The target was a sigma factor from Bacillales; the sequence may cover only one of its domains.

Target: MNIKLGLVARAKAGDSDAFQMLIHQEKANLYKMAFVYTRNEDDALEVFQETVYKALISISTLKDDQYVTTWLTRVLINTSVQHRGSGLSFRGLV

Starting binder, a nanobody numbered sequentially along the chain: EVQLVESGGGLVQAGESLRLSCAASGSTSGILVWGWYRQPPGKQREGVAAILLELVTNYAESVKGRFAISKANAKNTVYLQMNSLRPEDTAVYYCKVQTRSGDYWGQGTQVTVSS

The two are predicted to dock like this:
């Protein structure tokens, strides 16, 4: 089992350290993608932050662990499109 | 089943700094979000800062650039560094954690900033 798949399985089971390690591996690509969609550093940071929060909440719903990178990218794209959307968000915690 | 203990509050003059600490004990492995809240005299409790694991931070607009939240994973402790303090920062400061099973609050620590 490769190291990423092990991290995904642990993260889905609620292991916060595994989730954090997984995000560290993905964050450069996620930041780059957020900037492509927002064209603004502050907005890209917000999109990245919301993506991480949403992923933490919903990673247990990921059906096939092999596709975690694609899944994270989809969460980010949806977050970018609905950046000012309603519902639960990390921004609303403060 | 998480217990939180805040410390580091006190009386300071405007422009000075304080560092608050919040130590967690109990079932801490399930903590997702750590937050700092404050209740100014005669006002409602308001959010100050939050950190998602060690990944993402957010701040109330009134404290951006002056306050910094950080987490020490090895100690199950979060900090709030408060710089350039103002009289309007006077409040009881509370630590809060969110888990999948519920939220837990500390007892609060008083911060008083005199002019």
């Amino acid at each position: 089992m490769n190291i990423k798949l092990g991290l995904v399985a642990r993260a889905k089971a609620g292991d916060s350290d595994a989730f954090q390690m997984l995000i560290h591996q993905e964050k450069a690509n996620l930041y780059k993608m957020a900037f492509v969609y927002t064209r603004n550093e502050d907005d890209a940071l917000e999109v990245f932050q919301e993506t991480v929060y949403k992923a933490l909440i919903s990673i247990s719903t990921l059906k096939d662990d092999q596709y975690v990178t694609t899944w994270l990218t989809r969460v980010l794209i949806n977050t970018s499109v609905q950046h000012r959307g309603s519902g639960l968000s990390f921004r609303g915690l403060v | 089943e998480v217990q939180l203990v805040e410390s580091g509050g006190g009386l300071v003059q405007a422009g000075e700094s304080l560092r608050l600490s919040c130590a967690a004990s109990g079932s801490t492995s399930g903590i997702l979000v750590w937050g700092w809240y404050r209740q100014p005299p005669g006002k409602q409790r308001e959010g100050v800062a939050a950190i998602l694991l060690e990944l993402v931070t957010n701040y109330a607009e009134s404290v951006k650039g002056r306050f910094a939240i950080s987490k020490a994973n090895a100690k199950n402790t979060v900090y709030l560094q408060m710089n350039s303090l103002r009289p309007e920062d006077t409040a009881v400061y509370y630590c809060k954690v969110q888990t999948r099973s519920g939220d837990y609050w500390g007892q609060g620590t008083q911060v008083t900033v005199s002019s």

Everything reported here, structures and outcomes alike, was computed by a model judging the interface, and nothing was measured.

The first candidate carried one swap in CDR2 of the binder, alanine 50 to valine. The starting complex gave no pose reliable enough to show what Ala50 touched. The complex formed by the target and the binder bearing valine 50 was predicted to be tighter than with the starting design, so the swap was kept. Val50 now sat against the target's Phe90, Leu93 and Val94. A likely reason is that valine offers more nonpolar surface than alanine to these hydrophobic neighbors.

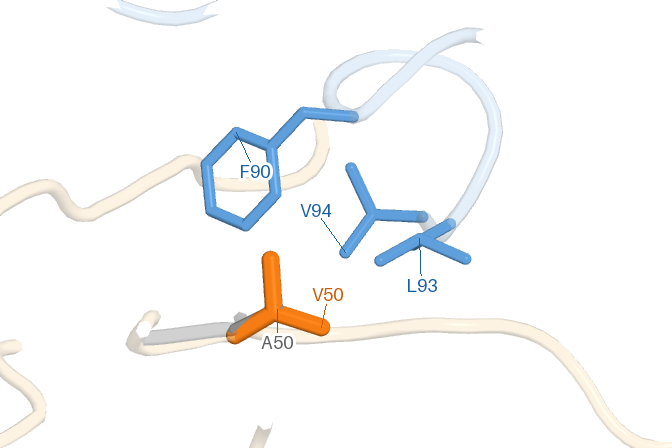
Close-up of alanine 50 to valine, with the old side chain gray, the new one orange and target residues Phe90, Leu93 and Val94 blue. In every panel, a dashed line is a polar contact in that particular model; only those that persist from model to model count as bonds in the text.

Next came leucine 55 to phenylalanine, also in CDR2. In the baseline, Leu55 lay against the target's Phe19, Gln20, Ile23 and His24. The swap was predicted to favor complex formation, and it joined the baseline. Phe55 gave up Phe19 but reached Phe48, keeping the other three. Elsewhere, the binder's Glu54 met Gln20, Gln98 met Tyr53, and the Arg100 side chain hydrogen-bonded to the backbone of Ile57. The larger aromatic ring probably suited this mostly nonpolar patch.

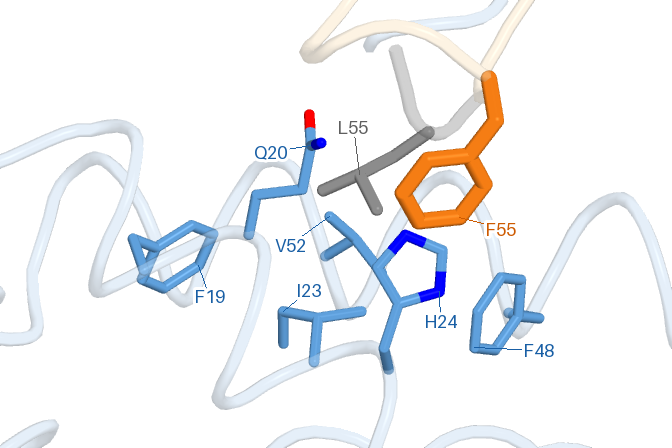
Close-up of leucine 55 to phenylalanine, with target residues Phe19, Gln20, Ile23, His24, Phe48 and Val52.

The following candidate changed CDR1, valine 33 to phenylalanine. Val33 had rested on the target's Tyr53 and Leu93. Given phenylalanine 33, the variant was expected to fall short of the baseline, which stayed as it was. Phe33 still met Tyr53 but no longer Leu93, and the binder's Gln98 and Arg100 lost their contacts with Tyr53 and the Ile57 backbone. The extra bulk may have disturbed the neighboring CDR3 contacts.

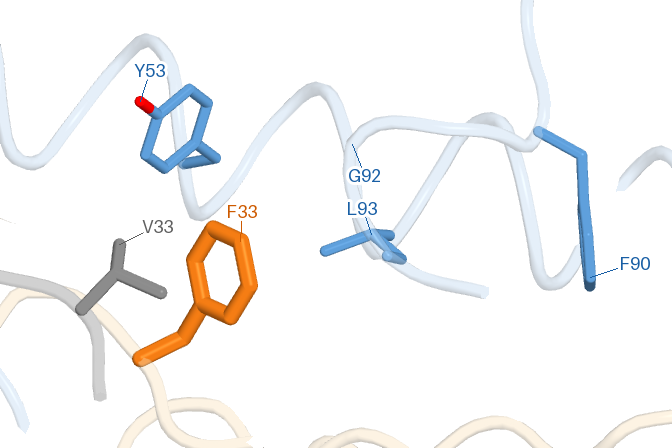
Close-up of valine 33 to phenylalanine, with target residues Tyr53, Phe90, Gly92 and Leu93.

Leucine 53 to asparagine was then tried in CDR2. Leu53 had touched the target's Phe19 and Gln20. Tagged with asparagine 53, the binder was predicted to bind the target about as before, and the swap was not carried forward. Asn53 kept Gln20 and lost Phe19, while the binder's Phe55 reached Lys27 and Val56 reached Val52. Those gains may have offset the lost nonpolar contact.

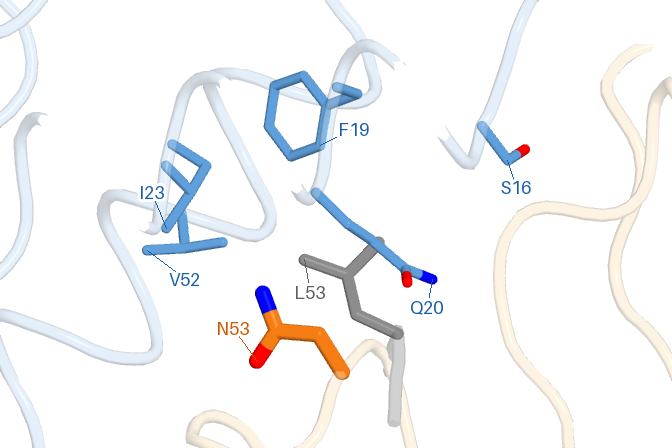
Close-up of leucine 53 to asparagine, with target residues Ser16, Phe19, Gln20, Ile23 and Val52.

The next swap returned to position 55, phenylalanine to tyrosine. Phe55 had been in contact with the target's Gln20, Ile23, His24 and Phe48. Following the swap, predicted binding to the target was enhanced, and tyrosine entered the baseline. Its side chain hydrogen-bonded to the backbone of Gln20 and His24 and lay against Gln20, Ile23 and Lys27. The binder's Leu53 also met Val52, and the side chains of Asn58 and Asn73 hydrogen-bonded to the Arg91 backbone and to Asp17. Tyrosine probably helped by adding a polar group while staying aromatic.

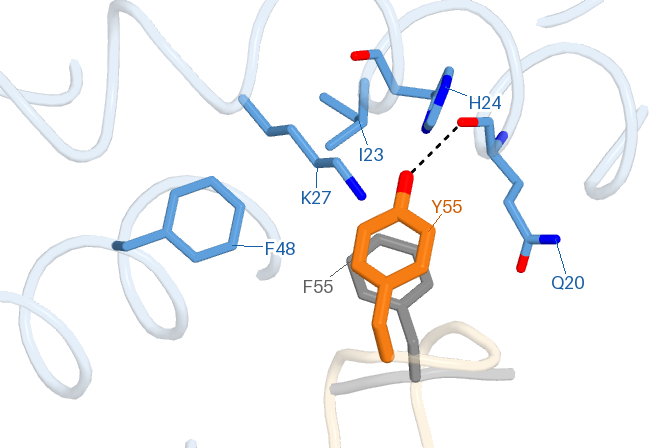
Close-up of phenylalanine 55 to tyrosine, with target residues Gln20, Ile23, His24, Lys27 and Phe48.

Two swaps came together in the next candidate: leucine 32 to isoleucine in CDR1 and valine 56 to alanine in CDR2. Leu32 had touched the target's Leu56, and Val56 its Gln49 and Phe90. Relative to the baseline, the pair was predicted to be beneficial for binding, and both swaps were kept. Ile32 met Tyr53 as well as Leu56, and Ala56 held Val56's contacts. The binder's Ser29 and Ile31 gained hydrogen bonds to Ser16, though Leu52 lost Leu56 and Leu53 lost Phe19 and Ile23. The new CDR1 hydrogen bonds may have outweighed those losses, but the two swaps cannot be credited separately.

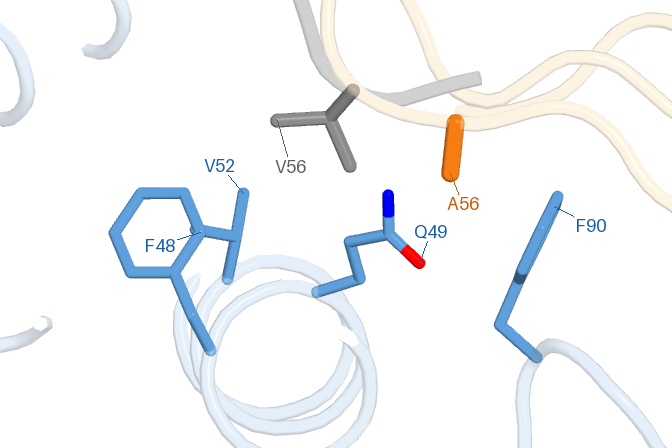
Close-up of valine 56 to alanine, with target residues Phe48, Gln49, Val52 and Phe90.

Another CDR2 pair followed: tyrosine 55 to serine and asparagine 58 to tyrosine. In the updated baseline, Tyr55 lay against the target's Gln20, Ile23, Phe48 and Val52, with a backbone hydrogen bond to Gln49. Asn58 contacted Arg91 and hydrogen-bonded to both its side chain and its backbone. The complex formed by the target and the binder bearing this pair was predicted to be far looser than with the baseline, which was retained. No trustworthy pose remained to show new contacts. Serine's loss of the aromatic ring may have contributed, but the pair hides each swap's share.

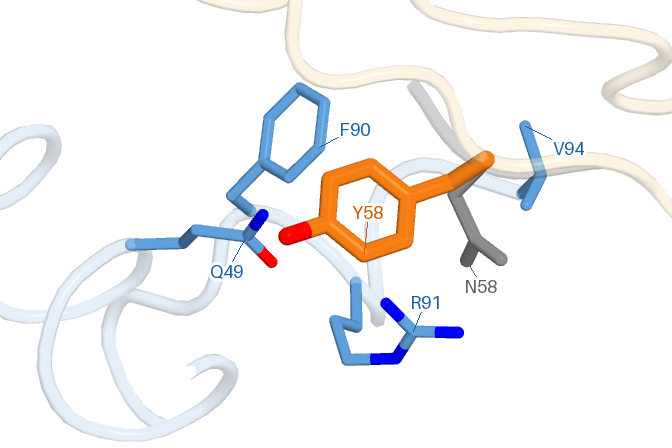
Close-up of asparagine 58 to tyrosine, the variant laid onto the earlier design's pose, with target residues Gln49, Phe90, Arg91 and Val94.

Glutamate 54 to asparagine was tested alone in CDR2. Glu54 had only grazed the target's Gln20. The swap was predicted to disfavor complex formation strongly, and the baseline stood. The model gave no dependable pose for Asn54. So slight a contact does not explain so large a drop; loss of the negative charge is one possibility.

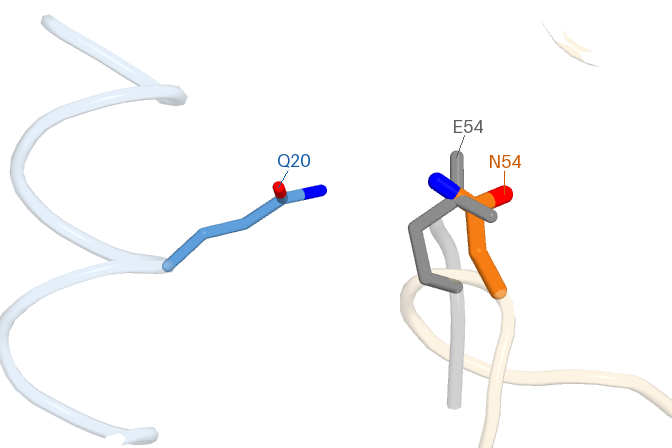
Close-up of glutamate 54 to asparagine, with target residue Gln20.

The next candidate paired isoleucine 32 to valine in CDR1 with isoleucine 51 to tyrosine in CDR2. Ile32 had rested on the target's Tyr53 and Leu56, while Ile51 came only marginally close to Phe90. Given both swaps, the variant was expected to fall far short of the baseline, which was unchanged. Its pose was too uncertain to read. Tyrosine's added size at position 51 may have been hard to fit, though the smaller valine could also have mattered.

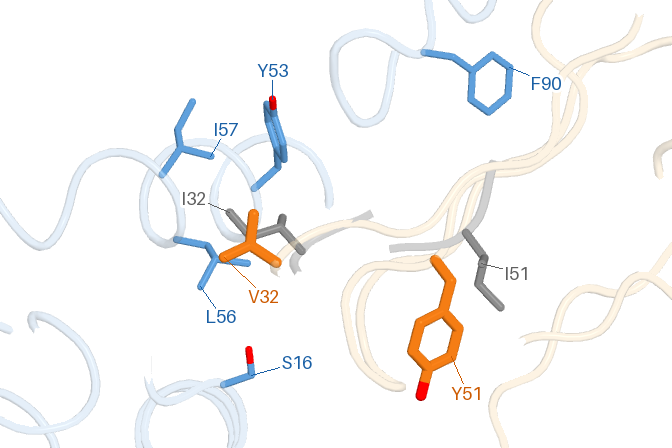
Close-up of isoleucine 32 to valine and isoleucine 51 to tyrosine, with target residues Ser16, Tyr53, Leu56, Ile57 and Phe90.

Valine 50 to alanine and tyrosine 55 to isoleucine came next, both in CDR2. Val50 had touched the target's Phe90 and Val94; Tyr55 had its contacts with Gln20, Ile23, Phe48 and Val52 and its backbone bond to Gln49. Tagged with these swaps, the binder was predicted to bind the target far less readily, and neither was kept. Ala50 lost Val94, and Ile55 lost Phe48 and the Gln49 bond. New contacts from the binder's Leu53 to Phe19 and Asn58 to Phe90 did not compensate. Less nonpolar surface at 50 and no aromatic ring at 55 are both plausible causes.

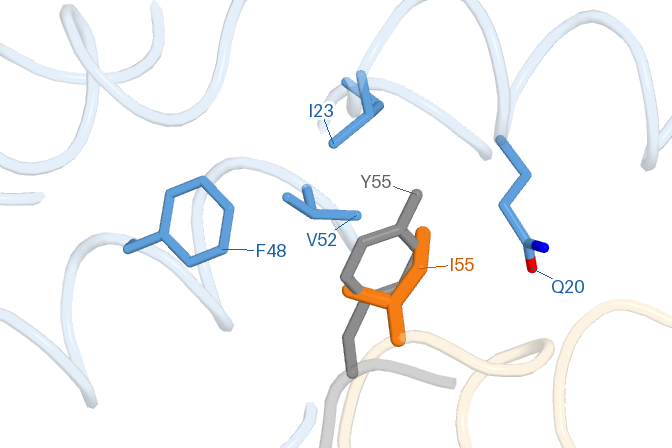
Close-up of tyrosine 55 to isoleucine, with target residues Gln20, Ile23, Phe48 and Val52.

A related pair combined valine 50 to alanine with tyrosine 55 to leucine. The old residues had the same contacts as in the preceding candidate. Following these swaps, predicted binding to the target was greatly reduced, and the baseline held. The binder shifted on the target: Ala50 kept only Phe90, and Leu55 met Phe19, Gln20, Ile23 and His24. Contacts appeared from Tyr37 to Leu93 and from the backbones of Glu54 and Thr57 to Gln20 and Gln49, but the CDR1 hydrogen bonds to Ser16 vanished. Losing those bonds may have been part of the cost.

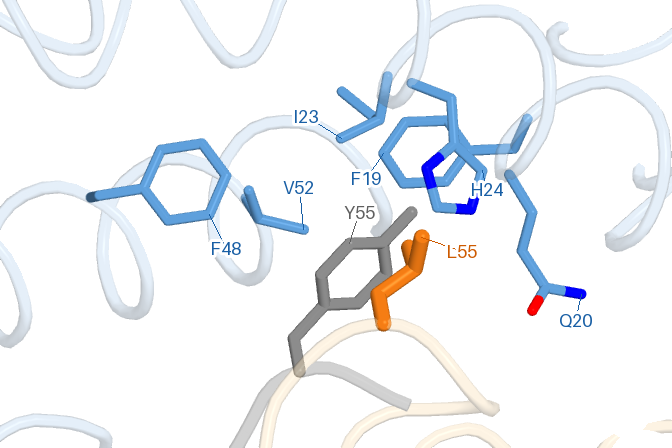
Close-up of tyrosine 55 to leucine, with target residues Phe19, Gln20, Ile23, His24, Phe48 and Val52.

Attention moved to CDR3 with arginine 100 to lysine. The Arg100 side chain had hydrogen-bonded to the backbone of the target's Ala11, Lys12 and Leu56 and rested on Ile57. Relative to the baseline, the swap was predicted to be severely detrimental to binding, and arginine stayed. Lys100 remained near the same region but made only marginal contacts. Since both residues are positively charged, arginine's greater capacity for hydrogen bonding is the likelier difference.

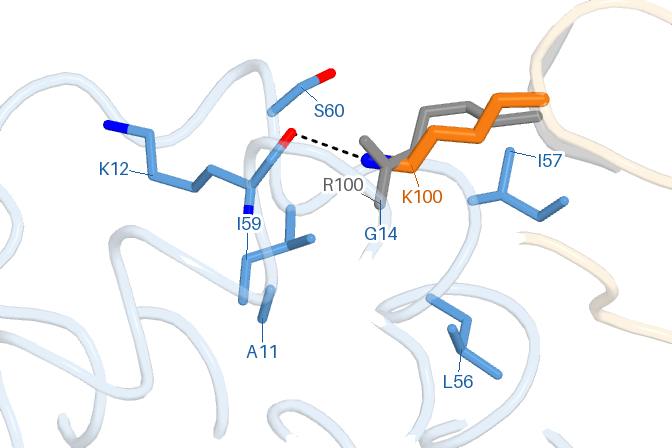
Close-up of arginine 100 to lysine, with target residues Ala11, Lys12, Gly14, Leu56, Ile57, Ile59 and Ser60.

Two neighboring CDR2 swaps came next: glutamate 54 to aspartate and tyrosine 55 to phenylalanine. Glu54 had only skimmed the target's Gln20, while Tyr55 had its established contacts and backbone bond to Gln49. The complex formed by the target and the binder bearing both was predicted to be tighter than with the baseline, and both were carried forward. Asp54 hydrogen-bonded to Gln20 and His24 and lay against them. Phe55 kept its predecessor's contacts and added His24. Aspartate's new polar contacts offer a likely reason, but the swaps were not separated.

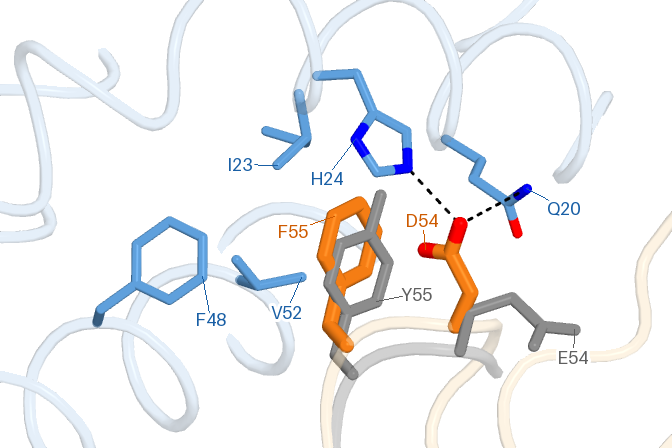
Close-up of tyrosine 55 to phenylalanine and glutamate 54 to aspartate, with target residues Gln20, Ile23, His24, Phe48 and Val52.

Phenylalanine 55 to isoleucine tested that position alone. Phe55 had lain against the target's Gln20, Ile23, His24, Phe48 and Val52, with its backbone bonded to Gln49. The swap was predicted to disfavor complex formation, and phenylalanine remained. Ile55 had only faint contacts, the binder's Asp54 lost His24, and Asn58 lost its hydrogen bond to the Arg91 side chain, although Leu53 regained Phe19. Isoleucine is nonpolar but not aromatic, which probably made it a poorer match.

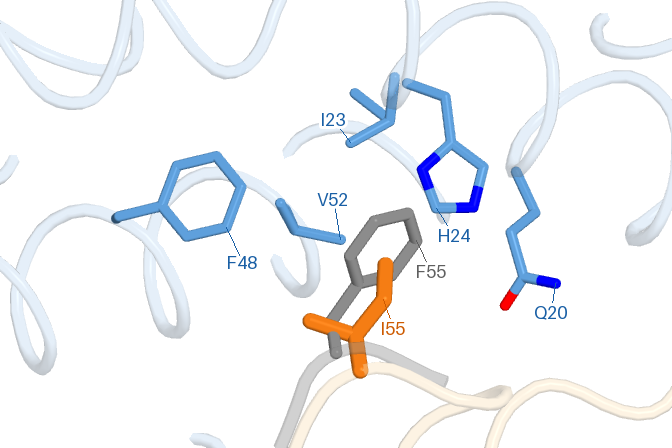
Close-up of phenylalanine 55 to isoleucine, with target residues Gln20, Ile23, His24, Phe48 and Val52.

The next candidate joined aspartate 54 to arginine in CDR2 with arginine 100 to tryptophan in CDR3. Asp54 had hydrogen-bonded to the target's Gln20 and His24; the Arg100 side chain had bonded to the Ala11 backbone and rested on Ile57. Given this pair, the variant was expected to fall far short of the baseline, and neither swap was kept. Arg54 touched only Gln20, while Trp100 met Gly14, Leu56 and Ile57. Contacts from the binder's Ile31, Val33 and Phe55 to Ser16, Phe90 and His24 were also lost. The loss of hydrogen bonds at both positions is a likely reason, with the shares unresolved.

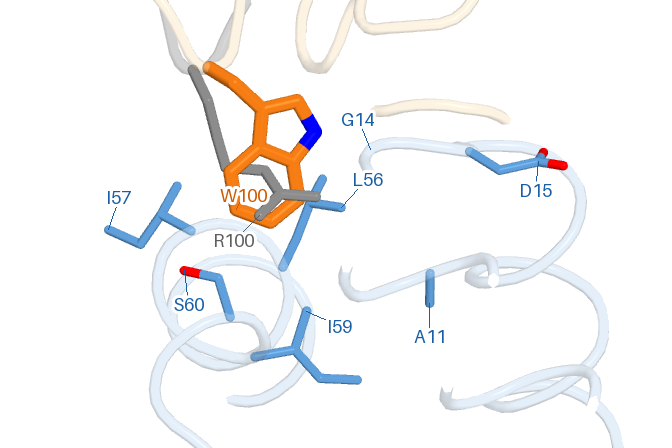
Close-up of arginine 100 to tryptophan, with target residues Ala11, Gly14, Asp15, Leu56, Ile57, Ile59 and Ser60.

Phenylalanine 55 to proline was also tried. Phe55 still had its five side-chain neighbors and its backbone bond to Gln49. Tagged with proline 55, the binder was predicted to bind the target far less readily, so the baseline again stood. No reliable pose was available. Proline lacks an aromatic ring and is unusually rigid, either of which may have upset this part of CDR2.

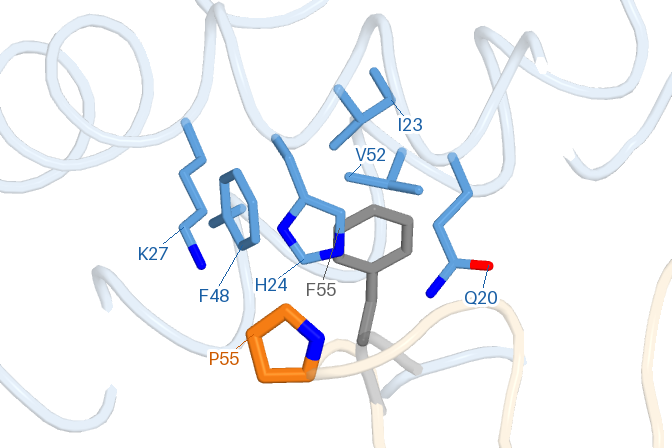
Close-up of phenylalanine 55 to proline, with target residues Gln20, Ile23, His24, Lys27, Phe48 and Val52.

The best design overall was therefore the one with Ile32, Val50, Asp54, Phe55 and Ala56, predicted to be far better than the start.

Final binder: EVQLVESGGGLVQAGESLRLSCAASGSTSGIIVWGWYRQPPGKQREGVAVILLDFATNYAESVKGRFAISKANAKNTVYLQMNSLRPEDTAVYYCKVQTRSGDYWGQGTQVTVSS

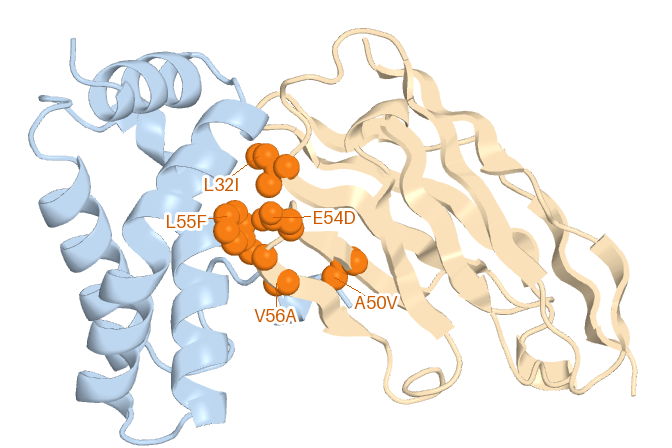
The whole final complex, with the target pale blue, the binder pale orange and the side chains that differ from the start shown as orange spheres.

For this target, the predictions favor a CDR2-centered interface supported by CDR1 and CDR3. Position 55 wants an aromatic side chain facing Gln20, Ile23, Phe48 and Val52. Phenylalanine and tyrosine both served, their order perhaps depending on the residue at 54; isoleucine and proline were poorer alone, and leucine and serine did poorly in pairs. Position 54 appears to want a negative charge, with aspartate reaching Gln20 and His24; asparagine is best avoided, and arginine is doubtful. Position 50 favors valine against Phe90, Leu93 and Val94, while alanine gives less nonpolar cover.

In CDR3, arginine 100 should be kept for its hydrogen bonding near Ala11: lysine did not replace it, and tryptophan failed only as part of a pair. In CDR1, valine 33 suits its nonpolar surroundings better than phenylalanine, and isoleucine 32 fits beside Tyr53 and Leu56, though its own benefit was never isolated. Asparagine 58 makes useful-looking polar contacts with Arg91, but its replacement was tested only in a pair. Position 53 is more tolerant, since leucine and asparagine were predicted to be about equal.